Target, iron donor protein CyaY from Pseudomonadota: MASSDYYEQIEETFEAVEVALESLPDDVDIRGAEGVINATFSNGVVFVFSRQPPTEQLWLATPGGGFHYTWHDDTRTWRDTKSGESFHAFLIEELATHTGLTLIWDDR

Starting antibody Fv, numbered sequentially along each chain: VH: QVQLVQSGAEVRKPGASVKVSCKASGDDEEFYTDSWVRQAPGQGLEWMGGILLIIDKENYAQAFQGRVTITANESTSTAYMELSSLRSEDTAIYYCARRNHDDPYKDYWGAGTLVTVSS VL: DIQMTQSPSTLSASIGDRVTITCRASEGTYGLVAWYQQKPGKAPKLLIYKADELASGAPSRFSGSGSGTDFTLTISSLQPDDFATYYCQQRTLSSDTFGGGTKLEIK

The predicted pose of the binder on its target:
Amino acid sequence: MASSDYYEQIEETFEAVEVALESLPDDVDIRGAEGVINATFSNGVVFVFSRQPPTEQLWLATPGGGFHYTWHDDTRTWRDTKSGESFHAFLIEELATHTGLTLIWDDR
Amino acid sequence: QVQLVQSGAEVRKPGASVKVSCKASGDDEEFYTDSWVRQAPGQGLEWMGGILLIIDKENYAQAFQGRVTITANESTSTAYMELSSLRSEDTAIYYCARRNHDDPYKDYWGAGTLVTVSS
Amino acid sequence: DIQMTQSPSTLSASIGDRVTITCRASEGTYGLVAWYQQKPGKAPKLLIYKADELASGAPSRFSGSGSGTDFTLTISSLQPDDFATYYCQQRTLSSDTFGGGTKLEIK
């Protein structure tokens, strides 16, 4: 059973992802269902974002690989469980690498 | 380590269907794509489609859209590919492959299943 | 579907040669290319992932390069074990299209 803090944080993250993707200069097809965001870019590349409540993680699949993130309260960031890289920074890099697009996170 | 064991060779007549299975053993990571790739005699590799298991999402090559169905049973760690309306040109070795998204520097391939379509 | 145009279709070379095989994608995927080796009667074996990263267990004489739509596989010094057919593959998470293959033959 995942904590209410986890559900709040992952929901805020999913909302921020959708806003950031919707602001791209691309007709990205964003589909959300059952804790998943499926983003299909015009060049055919797909990114999949998934909630993982049993481990309180955020998962990302790109054509480059699969990535797992845990929330770190001290930095208020999602951090890759292997590399320690932030989810926000990595998504910027991954999107640029595979689509050539520049992602700008919405500052709430 | 993952091992992929495919079902045995099949012979079919034109117009029939065939269903090939691919059972995985070993690591039970959940972040996989299972793919199906065929190779006709003397020809190259042809990607048919795949399924991203975590979201149960199928994708098919345009050439096979409408004739191929890819499914997976996660409880038995088995993927299936069914090809319908068979023609002699569908005679090929059919491979399953698994890509672990957490370790993309390797993938796993079955030994192949020969499907022969003869009239 | 993205098309992958691989060249040459056949390449003759001698042991010790430097060999280069190319792949062009019909749409830019910005480095989402894998390279496979296949020997007769065997399943393909992954050599290069993400255009330029060596796969687990692949010999270091193999390297990949490229970005955008143009990609290359290089064998720095050809060994007897390298005579095989090579395929590029473009991956998008929804499509894993292969090139037509390059058969590498002994000269």

All structures and binding effects described here were computed, not measured.

## Mutant 1

Light-chain Y30Q/L32N/T92Q placed amides where Y30 had contacted target T97–G100, L32 had touched target P63 and H98, and T92 had met target V45 and formed a backbone hydrogen bond with V46. The modelled interaction became much weaker, and the starting design remained the reference. No reliable pose emerged, so the loss could not be traced to particular contacts.

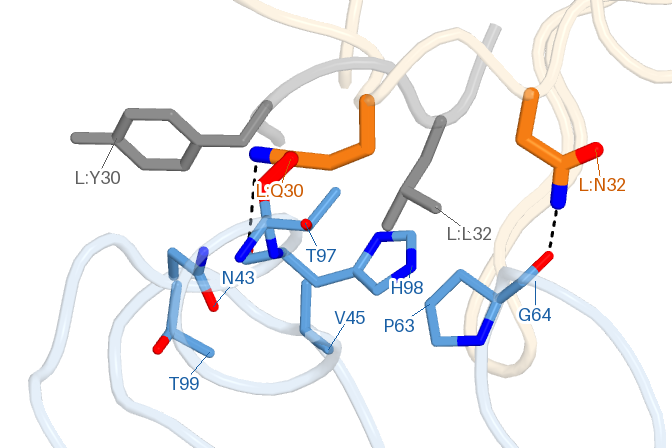
Light-chain Y30Q/L32N near target P63 and H98, with old side chains gray, new ones orange and target residues blue. Only one of the repeated predictions is pictured each time, with dashes for its possible hydrogen bonds; a bond that most other predictions lack is treated as absent in the text.

## Mutant 2

Light-chain T29M lengthened a CDR-L1 residue that had no consistent target contact. The predicted effect was neutral, and the substitution was not kept. Methionine only grazed target N43, probably burying too little surface to matter.

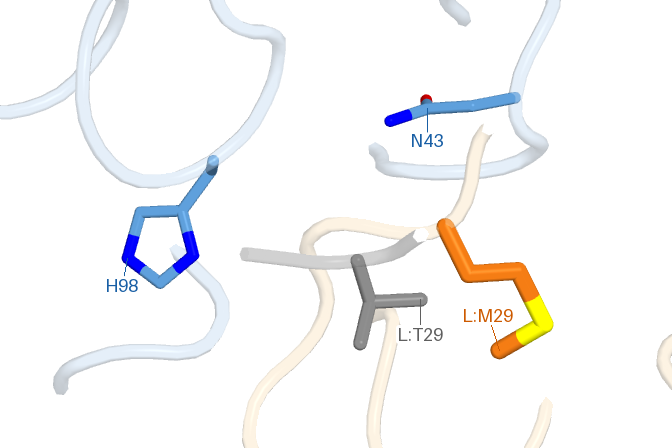
Light-chain T29M beside target N43 and H98.

## Mutant 3

Light-chain L32I/L93Y replaced two leucines around target P63; L32 also touched target H98, and L93 target V46, A61 and T62. The pair underperformed in silico and was dropped. I32 lost target H98, while Y93 lost target A61 but hydrogen-bonded to the T62 backbone. The new bond may not have compensated for the lost packing.

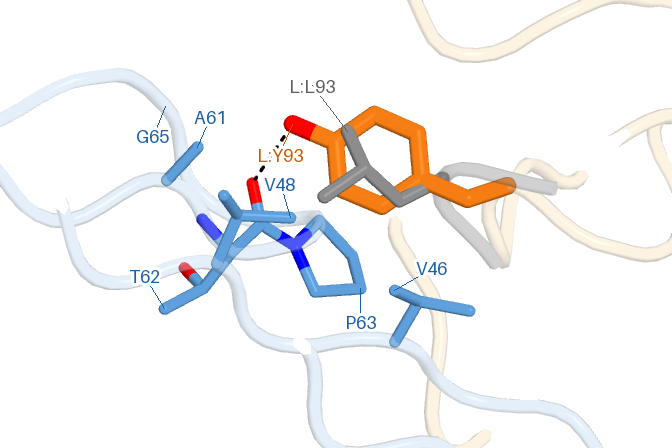
Light-chain L93Y with target V46, A61, T62 and P63.

## Mutant 4

Heavy-chain P104H was combined with light-chain T92W. The proline had brushed target G64, while the threonine lay against target V45 and bonded to the V46 backbone. The combination was predicted to destabilize the complex greatly and was discarded. Without a dependable pose, crowding by the larger rings remained only a possible explanation.

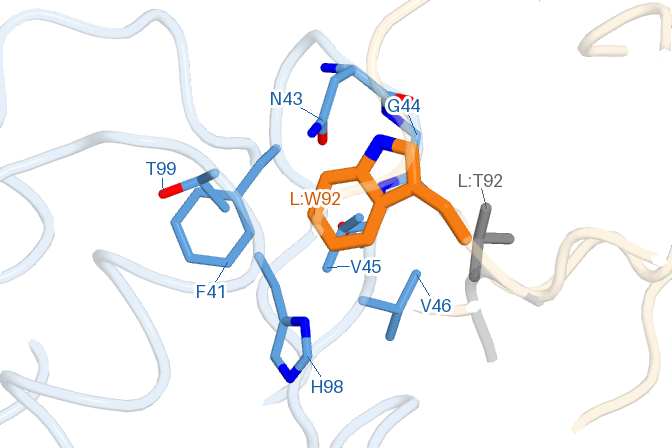
Light-chain T92W, overlaid on the reference pose, near target G44, V45 and V46.

## Mutant 5

Heavy-chain D102I accompanied light-chain Y30N/L93M. The aspartate had hydrogen-bonded to target H68, the tyrosine had covered target T97–G100, and the leucine had contacted target V46 and A61–P63. The predicted effect was strongly negative, leaving the reference unchanged. The antibody could not be placed with confidence, and no single substitution could be blamed.

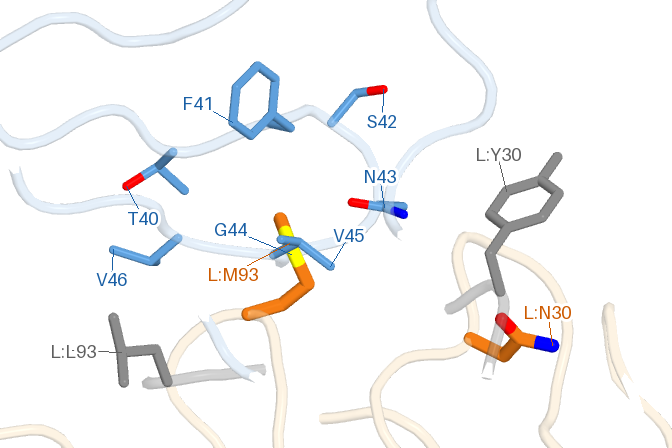
Light-chain Y30N/L93M, superimposed on the reference pose, with target T40–V46.

## Mutant 6

Heavy-chain H101L/P104L put two leucines into CDR-H3, where H101 had shared a backbone hydrogen bond with target G66 and P104 had scarcely reached target G64. The modelled interaction grew stronger, and this mutant became the reference.

L101 preserved the backbone bond and added contact with target G65, while L104 rested on target G64 and G65. Elsewhere, heavy-chain L52 gained contact with target V48, and light-chain K50 with target G64. Glycines leave their backbone accessible, so the leucines plausibly helped by covering it, although their separate contributions were unknown.

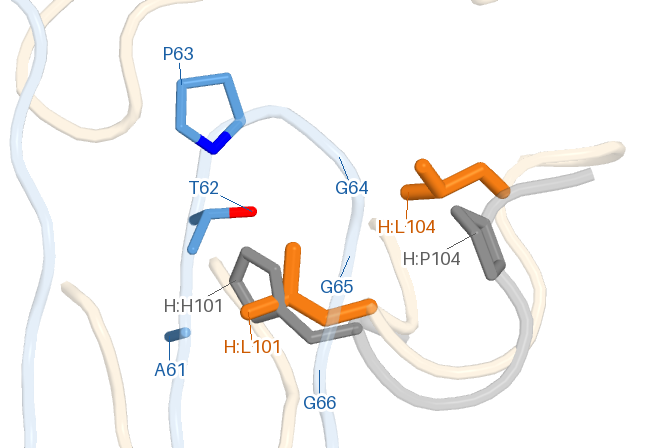
Heavy-chain H101L/P104L along target G64, G65 and G66.

## Mutant 7

Light-chain T92Q was tried alone, replacing a threonine that now hydrogen-bonded to the backbones of target G44 and V46. It was expected to hurt binding severely and was rejected. Glutamine touched target V45 but made neither bond, and light-chain Y30 lost its backbone hydrogen bond to target H98. The longer side chain probably kept CDR-L3 from lying close against the target strand.

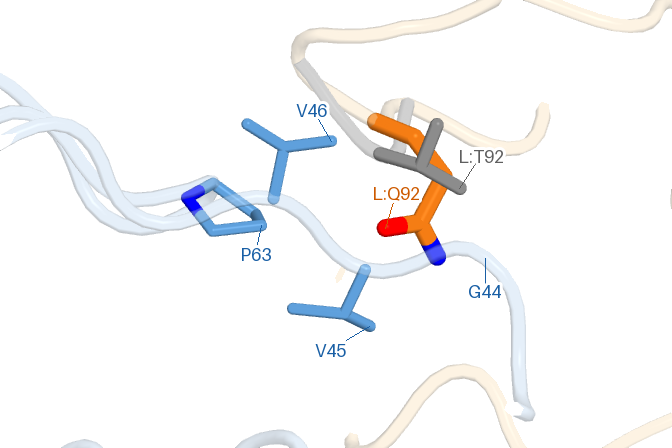
Light-chain T92Q with target G44, V45, V46 and P63.

## Mutant 8

Heavy-chain F31Y added a hydroxyl to a ring nestled among target W59, L60, A61, G66 and H68. Predicted binding was essentially unchanged, so phenylalanine stayed. Tyrosine kept most of these neighbors and hydrogen-bonded to the target A61 backbone, but lost L60. That loss, or the cost of removing water from the hydroxyl, may have offset the bond.

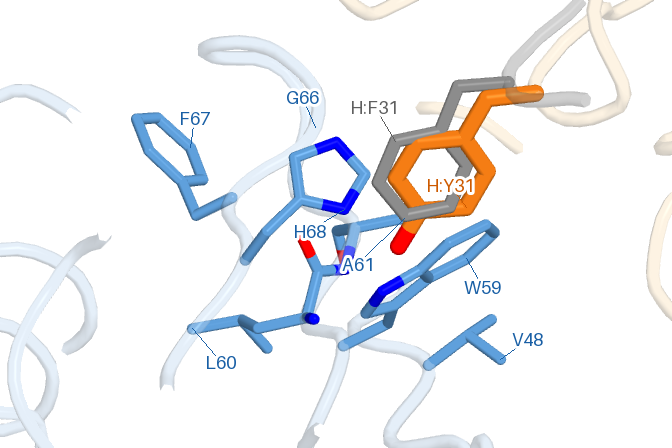
Heavy-chain F31Y among target W59, L60, A61, G66 and H68.

## Mutant 9

Light-chain S94I replaced a serine that hydrogen-bonded to the target G44 backbone and touched V46. The substitution was predicted to stabilize the complex and was carried forward.

Isoleucine itself made no lasting target contact. Light-chain L93 gained contact with target V48, while light-chain Y30 lost target T97. A shift in CDR-L3 may have seated L93 better, but the contacts at position 94 did not explain the gain.

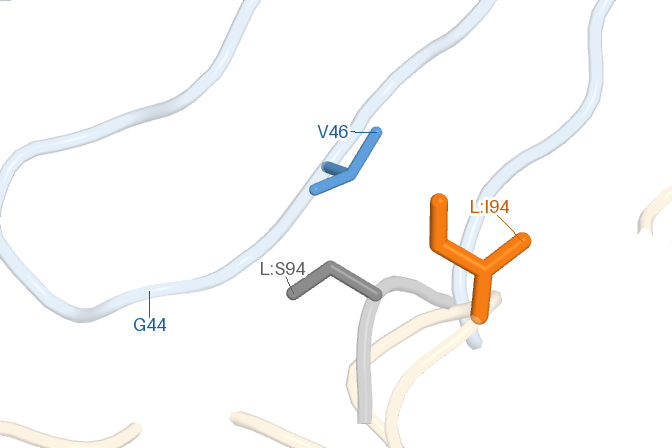
Light-chain S94I near target G44 and V46.

## Mutant 10

Light-chain T92Q was tested in the new reference, where threonine rested on target G44 and retained its backbone bond with V46. The mutant underperformed by a wide margin in silico and was set aside. Glutamine lost that bond and only skimmed target V45 and P63. Light-chain K50 and L93 lost packing against target G64 and V48, respectively, although heavy-chain D102 gained a backbone hydrogen bond to target K82. A poor local fit seemed to disturb the wider interface.

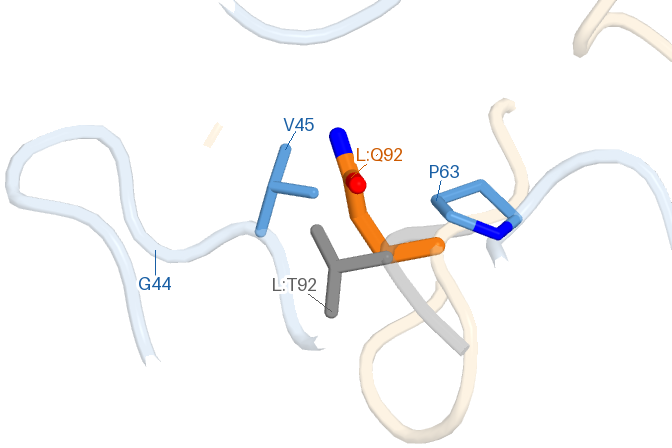
Light-chain T92Q beside target G44, V45 and P63.

## Mutant 11

Light-chain L32V/T92E/D96Y altered the leucine on target P63 and H98, the threonine on target G44 and V46, and an aspartate with no persistent target contact. The modelled interaction weakened sharply, and the reference stood. V32 and E92 made only glancing contacts, the backbone bond to target V46 disappeared, and Y96 found no regular partner. Glutamate resembles glutamine in shape, making T92E the likeliest cause, though it was not isolated.

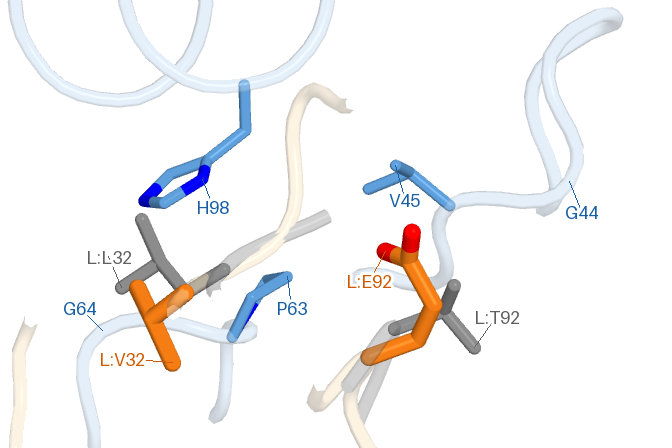
Light-chain L32V/T92E with target G44, V45, P63 and H98.

## Mutant 12

Heavy-chain I55V/K57L was joined with light-chain L32V. I55 had contacted target V36 and V48, K57 had just reached target N38, and L32 had lain against target P63 and H98. The predicted effect was positive, and all three substitutions entered the reference.

V55 kept both target valines, L57 settled against target N38, and V32 kept target P63 while giving up H98. Exchanging a flexible, charged lysine for leucine may have improved packing on the target sheet, but the gain could be credited only to the combination.

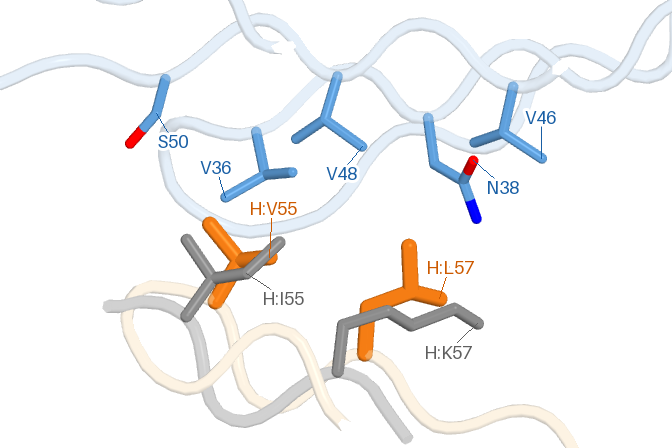
Heavy-chain I55V/K57L with target V36, N38 and V48.

## Mutant 13

Heavy-chain E30V and light-chain Y30L replaced a glutamate touching target W59 and a tyrosine that covered target H98–G100 and made a backbone hydrogen bond to H98. The mutant roughly matched the reference in silico and was not adopted. Valine still contacted target W59, whereas leucine lost the bond and only brushed target N43, V45, T97 and H98. Perhaps the tyrosine contributed less than its contacts suggested, or the valine compensated.

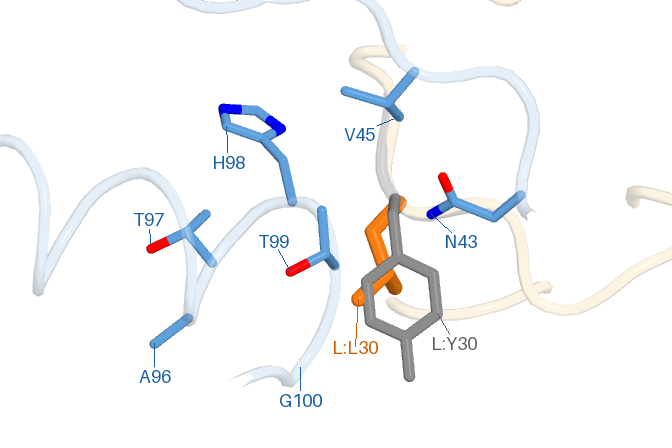
Light-chain Y30L near target N43, V45 and T97–G100.

## Mutant 14

Heavy-chain I54L was paired with light-chain R91K. The isoleucine had rested on target W59, and the arginine had lightly touched target P63. The pair was expected neither to help nor to hurt binding, and the reference was retained. Both contacts persisted, consistent with each substitution preserving the original chemistry.

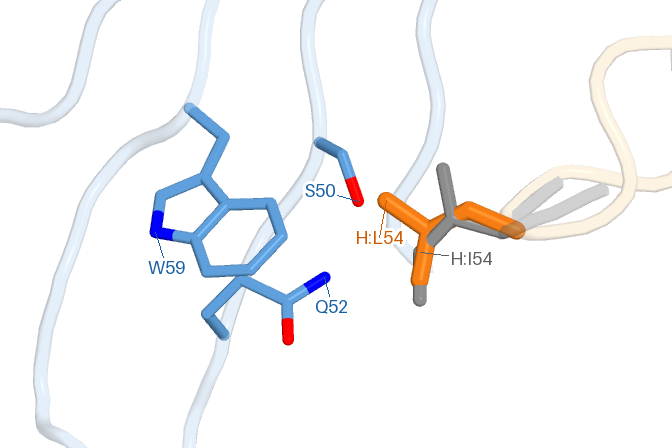
Heavy-chain I54L with target S50, Q52 and W59.

## Mutant 15

Heavy-chain I54F came with light-chain V32M/L93I. I54 had contacted target W59, V32 target P63, and L93 target V46, V48, A61 and T62. The set was predicted to destabilize the complex substantially and was not kept.

F54 added target S50, M32 added target H98, and heavy-chain F31 reached target F67. However, I93 lost both target valines, and light-chain T92 lost its backbone bond with target V46. Isoleucine branches closer to the backbone than leucine and may have unseated CDR-L3, although the two enlarged residues could also have shifted the antibody.

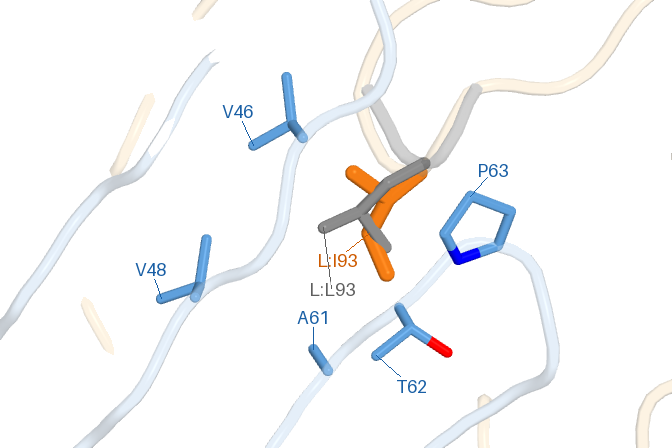
Light-chain L93I among target V46, V48, A61 and T62.

## Overall best design

Mutant 12 was the best design and far outperformed the starting antibody in silico, with a confidently predicted interface. It carried heavy-chain I55V/K57L/H101L/P104L and light-chain L32V/S94I.

Final sequence: VH: QVQLVQSGAEVRKPGASVKVSCKASGDDEEFYTDSWVRQAPGQGLEWMGGILLIVDLENYAQAFQGRVTITANESTSTAYMELSSLRSEDTAIYYCARRNLDDLYKDYWGAGTLVTVSS VL: DIQMTQSPSTLSASIGDRVTITCRASEGTYGVVAWYQQKPGKAPKLLIYKADELASGAPSRFSGSGSGTDFTLTISSLQPDDFATYYCQQRTLISDTFGGGTKLEIK

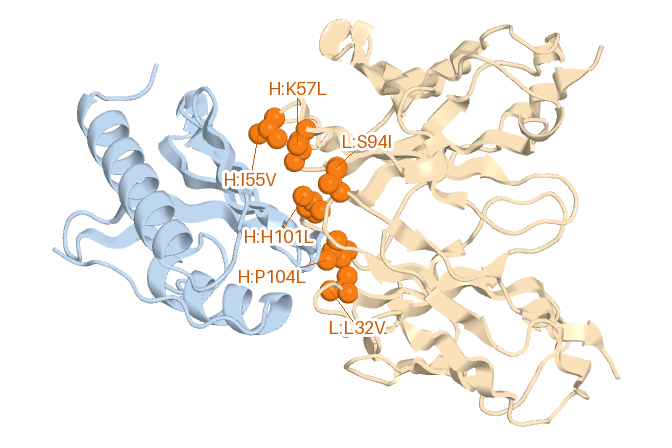
The final complex, with the target pale blue, the antibody pale orange and side chains that differ from the start as orange spheres.

The predictions favored two backbone anchors surrounded by nonpolar packing: light-chain T92 with target V46, and heavy-chain position 101 with target G66. Leucines at heavy-chain 101 and 104 together suited the target's glycine stretch. Aliphatic residues at heavy-chain 52, 54, 55 and 57 covered target V36, N38, V48 and W59, while light-chain L93 spanned target V46, V48, A61 and T62. Isoleucine was preferred to serine at light-chain 94, apparently indirectly.

Heavy-chain 31 accepted phenylalanine or tyrosine between target W59 and H68, and valine at light-chain 32 sufficed against target P63. Heavy-chain D102 and light-chain Y30 bonded to target H68 and H98, respectively, but neither was shown to be essential.

The clearest thing to avoid was a larger side chain at light-chain 92: glutamine alone sharply weakened predicted binding, as did combinations containing glutamate or tryptophan. Every mutant replacing light-chain L93 also underperformed in silico, though always alongside other substitutions. The predictions favored keeping light-chain T92 and L93 intact and adding moderately sized nonpolar side chains on the heavy-chain loops.